# Side chains at the interface of a minibinder and an AMMECR1 domain

The target was an AMMECR1 domain-containing protein from Plasmodiidae.

Target sequence: MVDPSISYEEKEEHIIKGEKEIVQELIENKDYICSWCFDVLKYELKNEKFDYIPPLLQSLHEKGFRIPLFVKWMKLNDVKDLGSYDYNAYELNGCIGCLNKIDILDMRHYALESSLNDKRFHPITLKNIPYLMVTITYLFNFEKCNHVYDWTIGKHGVSINFVVNKRKYSSTFLPEVAPQHNFDHKTTIKKLIRKANYKGEINDDLLKIIQVERYEGVSCSLTYTDYQKSKRMY

Starting binder: SDQVREKMEEQARRFLKYMREEYEKFLRENGGGKDPEKRREFEEFARRQLRRHLRFLEWYAKGKLIFMGADPDDD

The two are predicted to dock like this:
């Protein structure tokens, strides 16, 4: 029963604020959640059953919490840098996710797909695990842009959608992509168009028909070294 | 779309190749597969791989698998 003293705008704002609070709790518990991703991968590679679910994630699942997220695996280049969180010490080995809200428990499946089924990279092996860093990025605050450059480098991820000759094209970059590659707005949009597999000319007429959304993300990471330090009995 | 279908067919061929290689390895490492317990373990492994493969195909067709990163393409 809805309390008649509460406006629908307050109810919607409360739901949005609840999402921010839940994301903060996810970040505060990164050690357990990222460790779960390591265990999901490790047990899959051993061909062993692994049914454990962190209590926080089970609770969120039961409440119907859904959120867009990505799981990324990076592999350390040099053993001298073990334990480093400097992404320059690593090479990407997979990053797969979804822009639509997904069941929080499906994170385990994205952890497996990003490590084993990102065809740009060799599948991760058991011998690779000690050299990994996992990163989970949660997405929020999706907003339509007024034009292809209506977003802030370093703050926003960008999603594009357009149709040419009845073919649909879409792609996205997380907020960290443009600054990591020193892309400006123009370069980012050009790269997004090519990532969408559009091979035609990029001109003002094309740019006018592109539908652009911007969004924000927050990430947490865990190295294998810290996974071992924070590992708990399940 | 035809593009999605072609990629799904490619993934199916890769899956079958992977599973054949794993079965041949299983036979080499387990005495031609004579041990019923070892055969059951391989069958369970194969069912898990098939389930994961089918989930991948479903999610890929539904646009639920987005590959992230700016690959250094100089096109």
């Amino acid at each position: 029963m809805v309390d008649p003293s509460i406006s629908y705008e307050e109810k919607e704002e409360h739901i949005i604020k609840g999402e921010k609070e839940i994301v903060q709790e996810l970040i505060e518990n990164k050690d357990y959640i990222c460790s779960w991703c390591f265990d999901v991968l490790k047990y899959e590679l051993k061909n062993e059953k692994f049914d454990y679910i962190p209590p926080l994630l089970q609770s969120l699942h039961e409440k119907g919490f859904r959120i867009p997220l990505f799981v990324k695996w990076m592999k350390l280049n040099d053993v001298k840098d073990l334990g480093s969180y400097d992404y320059n010490a690593y090479e990407l080995n997979g990053c797969i996710g979804c822009l639509n809200k997904i069941d929080i428990l499906d994170m385990r499946h994205y952890a497996l797909e990003s490590s084993l089924n990102d065809k740009r990279f060799h599948p991760i092996t058991l011998k690779n695990i000690p050299y990994l860093m996992v990163t989970i990025t949660y997405l929020f605050n999706f907003e339509k842009c007024n034009h292809v450059y209506d977003w802030t480098i370093g703050k926003h991820g960008v999603s594009i959608n357009f149709v040419v000759n009845k073919r649909k094209y879409s792609s996205t970059f997380l907020p960290e992509v443009a600054p990591q590659h020193n892309f400006d707005h123009k370069t980012t949009i050009k790269k997004l168009i090519r990532k969408a597999n559009y091979k035609g000319e990029i001109n003002d007429d094309l740019l006018k028909i592109i539908q652009v959304e911007r969004y924000e993300g927050v990430s947490c990471s865990l190295t294998y070294t810290d996974y071992q330090k924070s590992k708990r009995m399940y | 779309s035809d593009q999605v279908r072609e990629k799904m067919e490619e993934q199916a061929r890769r899956f079958l190749k992977y599973m054949r290689e794993e079965y041949e390895k299983f036979l080499r490492e387990n005495g031609g597969g004579k041990d019923p317990e070892k055969r059951r373990e391989f069958e369970e492994f194969a069912r898990r791989q098939l389930r994961r493969h089918l989930r991948f195909l479903e999610w890929y067709a539904k646009g639920k698998l987005i590959f992230m990163g700016a690959d250094p393409d100089d096109d």

Every structure and every effect on binding described here came from computation rather than experiment.

## The second helix and the loop that follows it

The first mutation was W59F, in the binder's second helix, where tryptophan lay against target residues D106, H109 and Y110. The mutant was predicted to bind far more weakly than the parent sequence, meaning the best design so far, and was dropped. It could not be placed reliably on the target, so no new contacts could be read. Phenylalanine is smaller and lacks the indole NH, so reach or polarity may have mattered.

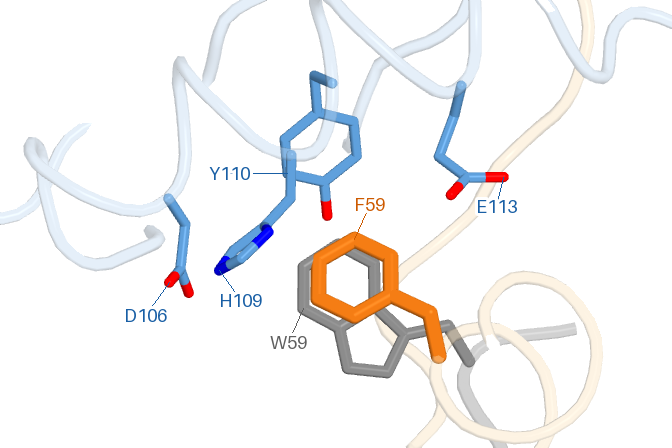
W59F, with the old side chain in gray, the new one in orange and target residues D106, H109, Y110 and E113 in blue. Each close-up shows one of several predicted models, with close polar atoms joined by dashes; some don't hold up in repeat predictions, and the text doesn't count them.

F67I changed a loop residue that touched target I96 and D118 and hydrogen-bonded through its backbone to target K195. Predicted affinity increased, and the mutant became the parent sequence. Isoleucine kept the I96 contact and the backbone bond but met target R120 in place of D118. Binder D2 and Q3 also reached target R167 and S170, respectively. A compact, branched side chain may have seated the loop better than the ring did.

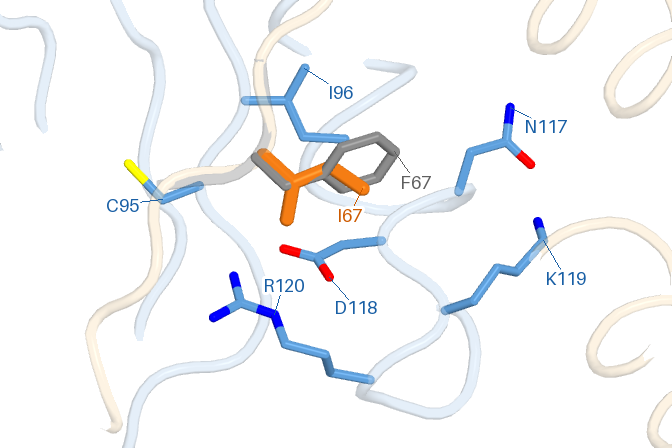
F67I among target residues I96, D118 and R120.

## The two helices

K7N, in the first helix, replaced a lysine that only grazed target K195 and N197. In the model, this mutant associated more readily than the parent sequence, and it was carried forward. N7 formed a hydrogen bond to target N197, which binder Q3 and E6 now contacted too. The short amide probably suited this polar patch better than a long, positive side chain near another lysine.

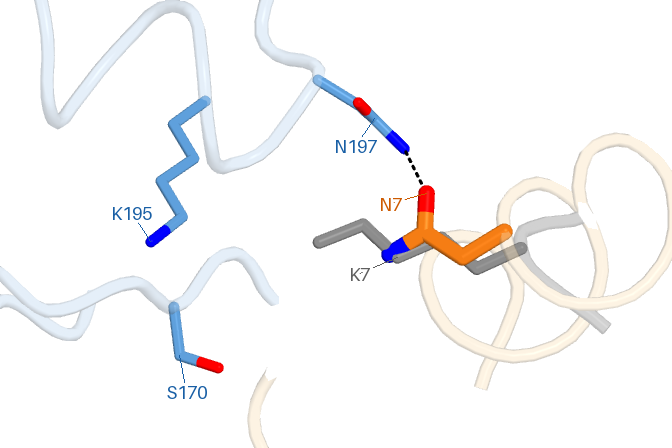
K7N near target residues S170, K195 and N197.

W59R removed the second helix's tryptophan, which now rested on target H109 and Y110. With this mutation, the binder was expected to bind about as tightly, and W59 stayed. Arginine made a salt bridge with target E113, while binder R52 lost its backbone bond to target N117 and binder R55 its packing on target H109. The ion pair may have offset those losses. Unlike phenylalanine, both arginine and tryptophan offer length and a hydrogen-bond donor.

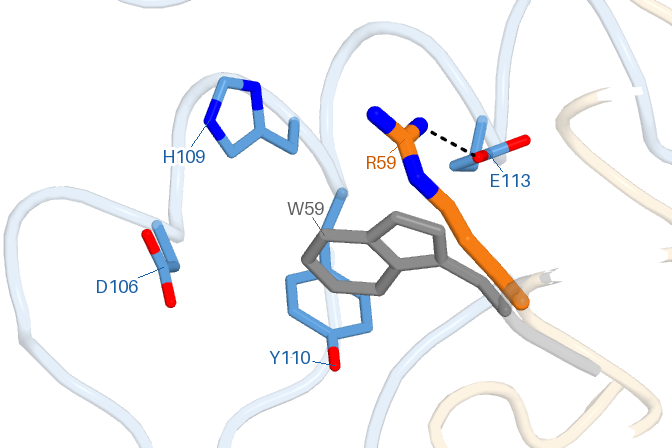
W59R beside target residues H109, Y110 and E113.

Earlier in that helix, R48L replaced an arginine that touched and hydrogen-bonded to target N47. Computed binding stayed roughly flat, so the parent sequence was unchanged. Leucine found no lasting partner on the target, suggesting that the N47 contact was worth little. Hydrogen bonds at a surface often add little because water competes for them.

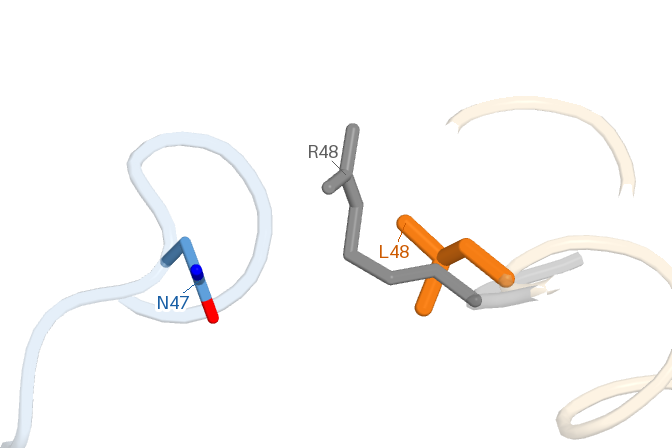
R48L and target residue N47.

E6V altered a first-helix glutamate that formed a salt bridge with target R167 and a hydrogen bond with target N197. The mutant showed weaker predicted binding than the parent sequence and was set aside. Valine made no stable contact, and binder D2 and Q3 lost contacts with target R167, S170 and A196. The carboxylate probably helped hold the start of this helix against the target.

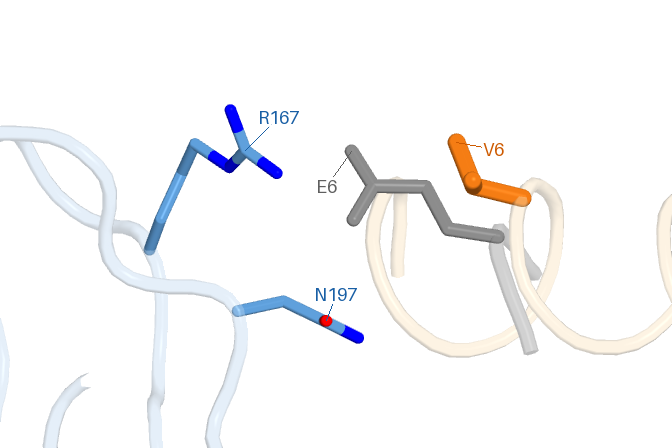
E6V with target residues R167 and N197.

## The loop and the middle of the second helix

G69Q added a side chain to a loop glycine whose backbone bonded to target K195. As a result, modelled affinity decreased, and glycine was retained. Glutamine lay against target F173 and K195, and binder P72 reached target H181, but the backbone bond disappeared. So did several first-helix links to target R167 and N197. Glycine may have allowed a loop shape that let both regions engage together.

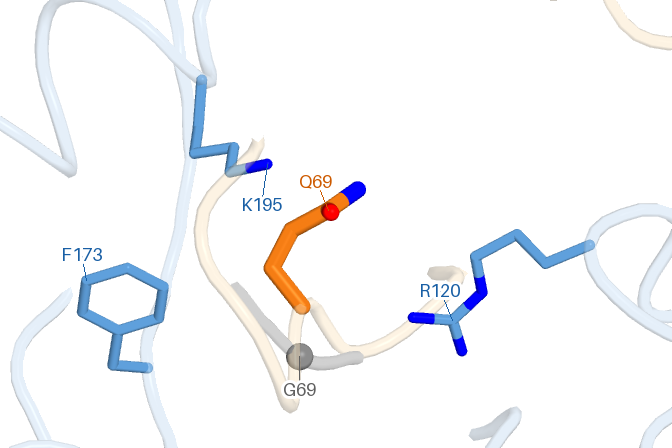
G69Q among target residues R120, F173 and K195.

R55M replaced a second-helix arginine that leaned on target H109 and paired with target E113. The mutant was predicted to associate about as readily as the parent sequence and was not adopted. Methionine preserved the H109 contact without the salt bridge, while binder A70 lost touch with target F173, H181 and F183. The charge at position 55 therefore seemed dispensable.

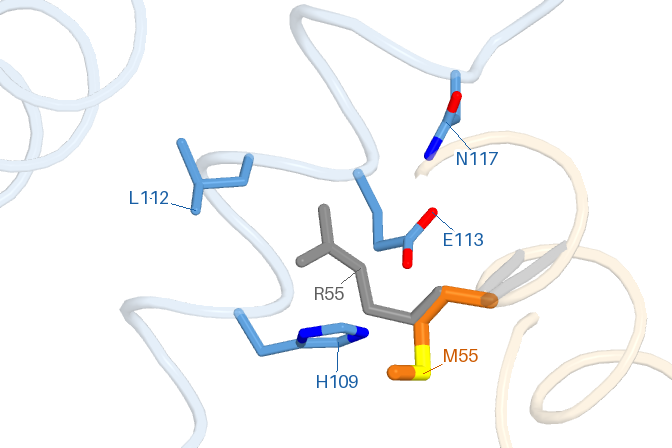
R55M beside target residues H109, L112 and E113.

One turn away, R52L changed an arginine that packed against target E44 and L116, formed a salt bridge with E44, and bonded through its backbone to target N117. With leucine, the binder was expected to bind far less tightly, so R52 remained. L52 touched L116 and N117 and kept the backbone bond, but no longer reached E44. Binder R48 and R51 took up contacts with E44, while binder Q3 and E6 lost theirs with target N197. Neighbouring residues apparently could not replace a polar link from position 52 itself.

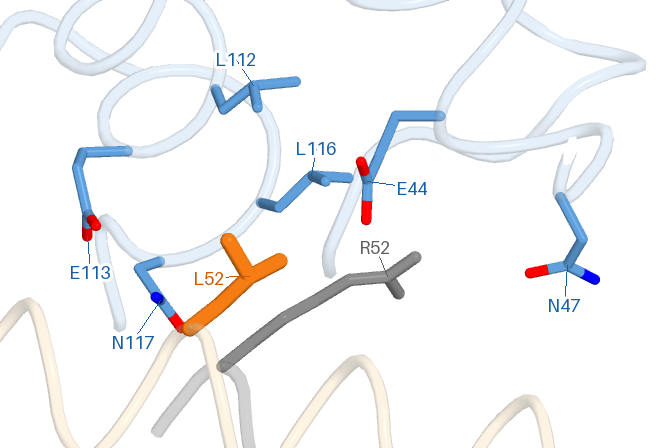
R52L with target residues E44, L116 and N117.

A70I enlarged a loop alanine that touched target F173, H181 and F183. When this mutation was applied, computed binding went up, and it joined F67I/K7N in the parent sequence. Isoleucine met the same rings and added a backbone hydrogen bond to target R120, which binder D71 now touched as well. The larger hydrophobic side chain probably filled this aromatic patch more fully.

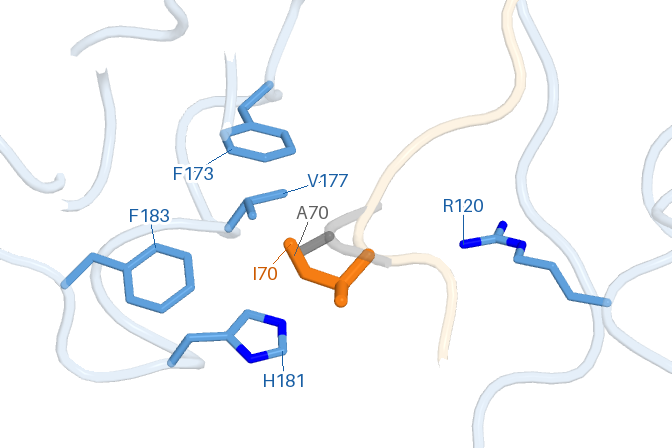
A70I among target residues R120, F173, H181 and F183.

## Helix faces and the base of the loop

F56L exchanged a second-helix phenylalanine that lay against target N117. The mutant was predicted to show far weaker binding than the parent sequence and was discarded. Leucine still touched N117, so the local contact did not explain the drop. Elsewhere, binder Q11 and F15 came away from target K119, and binder L65 from target Y110. The ring may have braced the helices and loop in their binding arrangement.

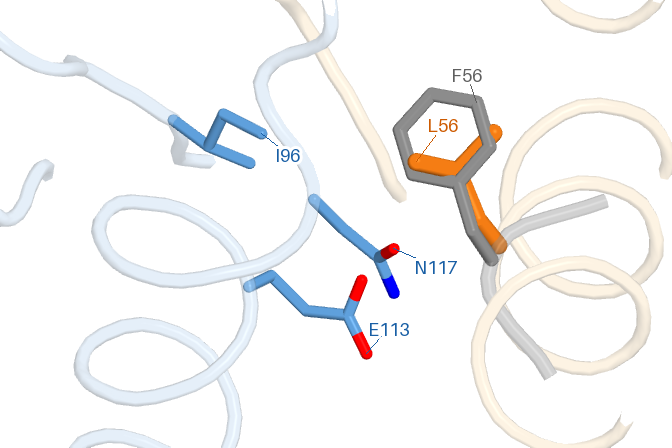
F56L near target residues I96, E113 and N117.

Y18I replaced a first-helix tyrosine resting on target H122 and P123. Predicted affinity roughly held, and Y18 was kept. Isoleucine contacted target K119 and H122, and binder E21 and E22 gained hydrogen bonds to H122. Meanwhile, binder Q3 and E6 lost contacts with target N197, as did binder I67 with target R120. These gains and losses plausibly cancelled.

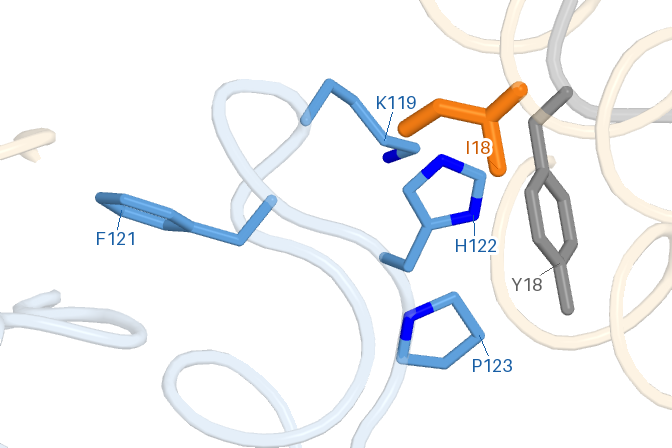
Y18I beside target residues K119, H122 and P123.

R48L was then made in the parent sequence carrying A70I, where the arginine still touched and hydrogen-bonded to target N47. In the model, the mutant associated about as readily, and it was not carried forward. Leucine again had no steady partner, and binder R52 lost its packing against target E44. The N47 contact thus appeared minor in both backgrounds.

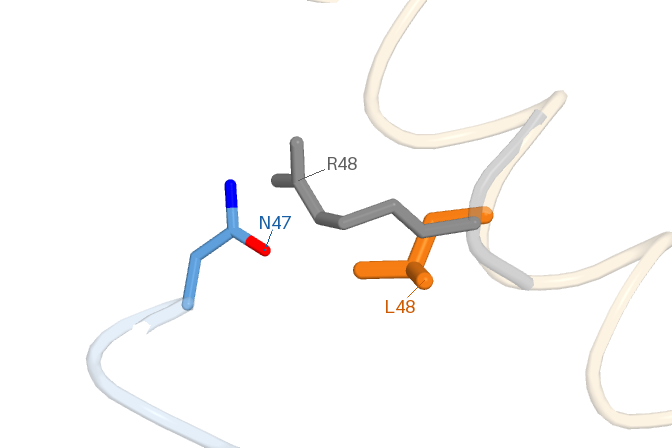
R48L next to target residue N47.

R52W replaced the arginine that paired with target E44, lay against target L116 and made a backbone bond to target N117. With tryptophan, the binder was expected to bind about as tightly, leaving the parent sequence as it was. W52 hydrogen-bonded to E44, packed against target E44, L45 and L116, and kept the backbone bond. Binder R48 also gained hydrogen bonds to the target backbone at E44 and L45. Set beside R52L, this suggested that a large side chain able to donate a hydrogen bond to E44 mattered more than charge.

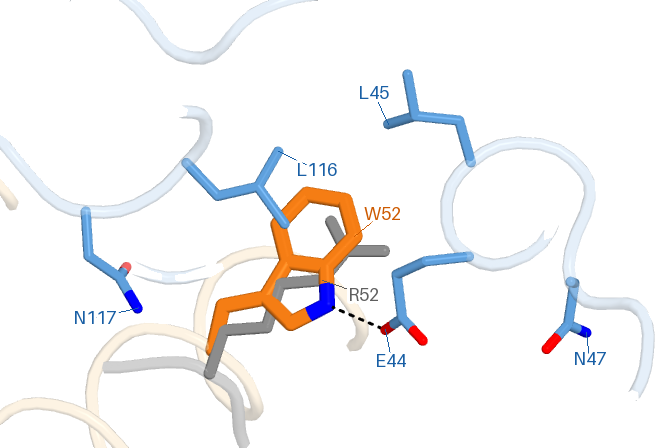
R52W with target residues E44, L45, L116 and N117.

L65Y changed a loop leucine nestled against target I96, Y110 and E113. With this mutation applied, computed binding went down, and leucine stayed. Tyrosine kept those partners and added a hydrogen bond to E113, and binder Q11 and F56 gained contacts too. However, binder W59 lost target H109 and Y110, and binder R48 its packing on target N47. The bulkier ring may have crowded the tryptophan, at a cost greater than the gains.

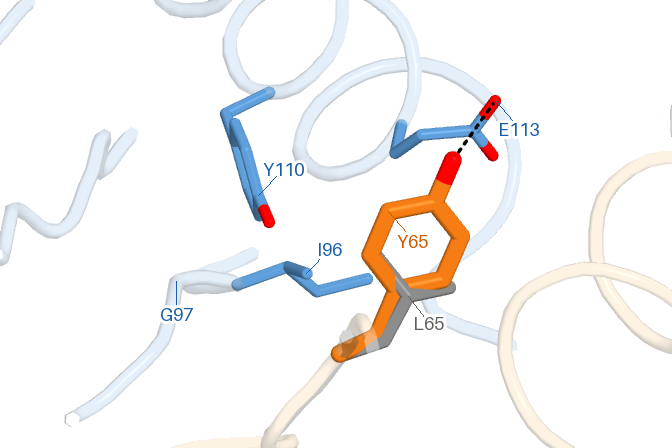
L65Y among target residues I96, Y110 and E113.

## The interface as a whole

The best design carried K7N/F67I/A70I. It ranked far above the starting binder in predicted binding, and its interface was modelled with confidence.

Final binder: SDQVRENMEEQARRFLKYMREEYEKFLRENGGGKDPEKRREFEEFARRQLRRHLRFLEWYAKGKLIIMGIDPDDD

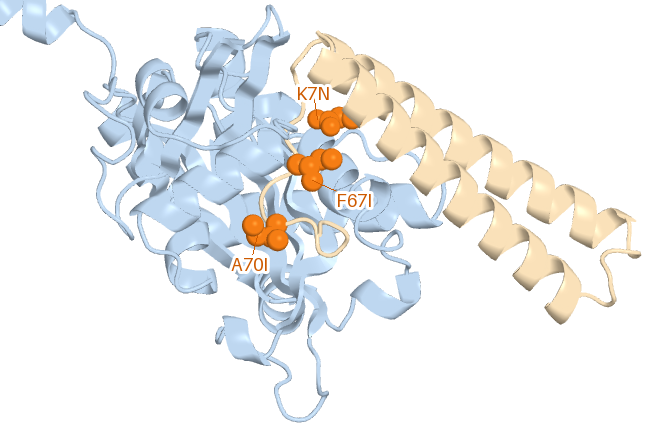
The final complex, with the target in pale blue, the binder in pale orange and the side chains changed by K7N/F67I/A70I as orange spheres.

The predictions favored a hydrophobic binder loop laid along the target strand from C95 to C98. Binder I66 and M68, neither of which was varied, paired their backbones with target G97 and C95. Around them, the preferred residues were leucine at 65, isoleucine at 67, glycine at 69 and isoleucine at 70, the last facing the target's aromatic patch.

On the binder's first helix, the predictions favored polar partners for target R167 and N197, namely glutamate at 6 and asparagine at 7. On the second, they favored phenylalanine at 56 and a long hydrogen-bond donor, arginine or tryptophan, at both 52 and 59. Binder positions 18, 48 and 55 tolerated the replacements tried. The predictions weighed most heavily against the smaller, nonpolar side chains of R52L, F56L and W59F, and also against removing the charge with E6V or adding bulk with L65Y or G69Q.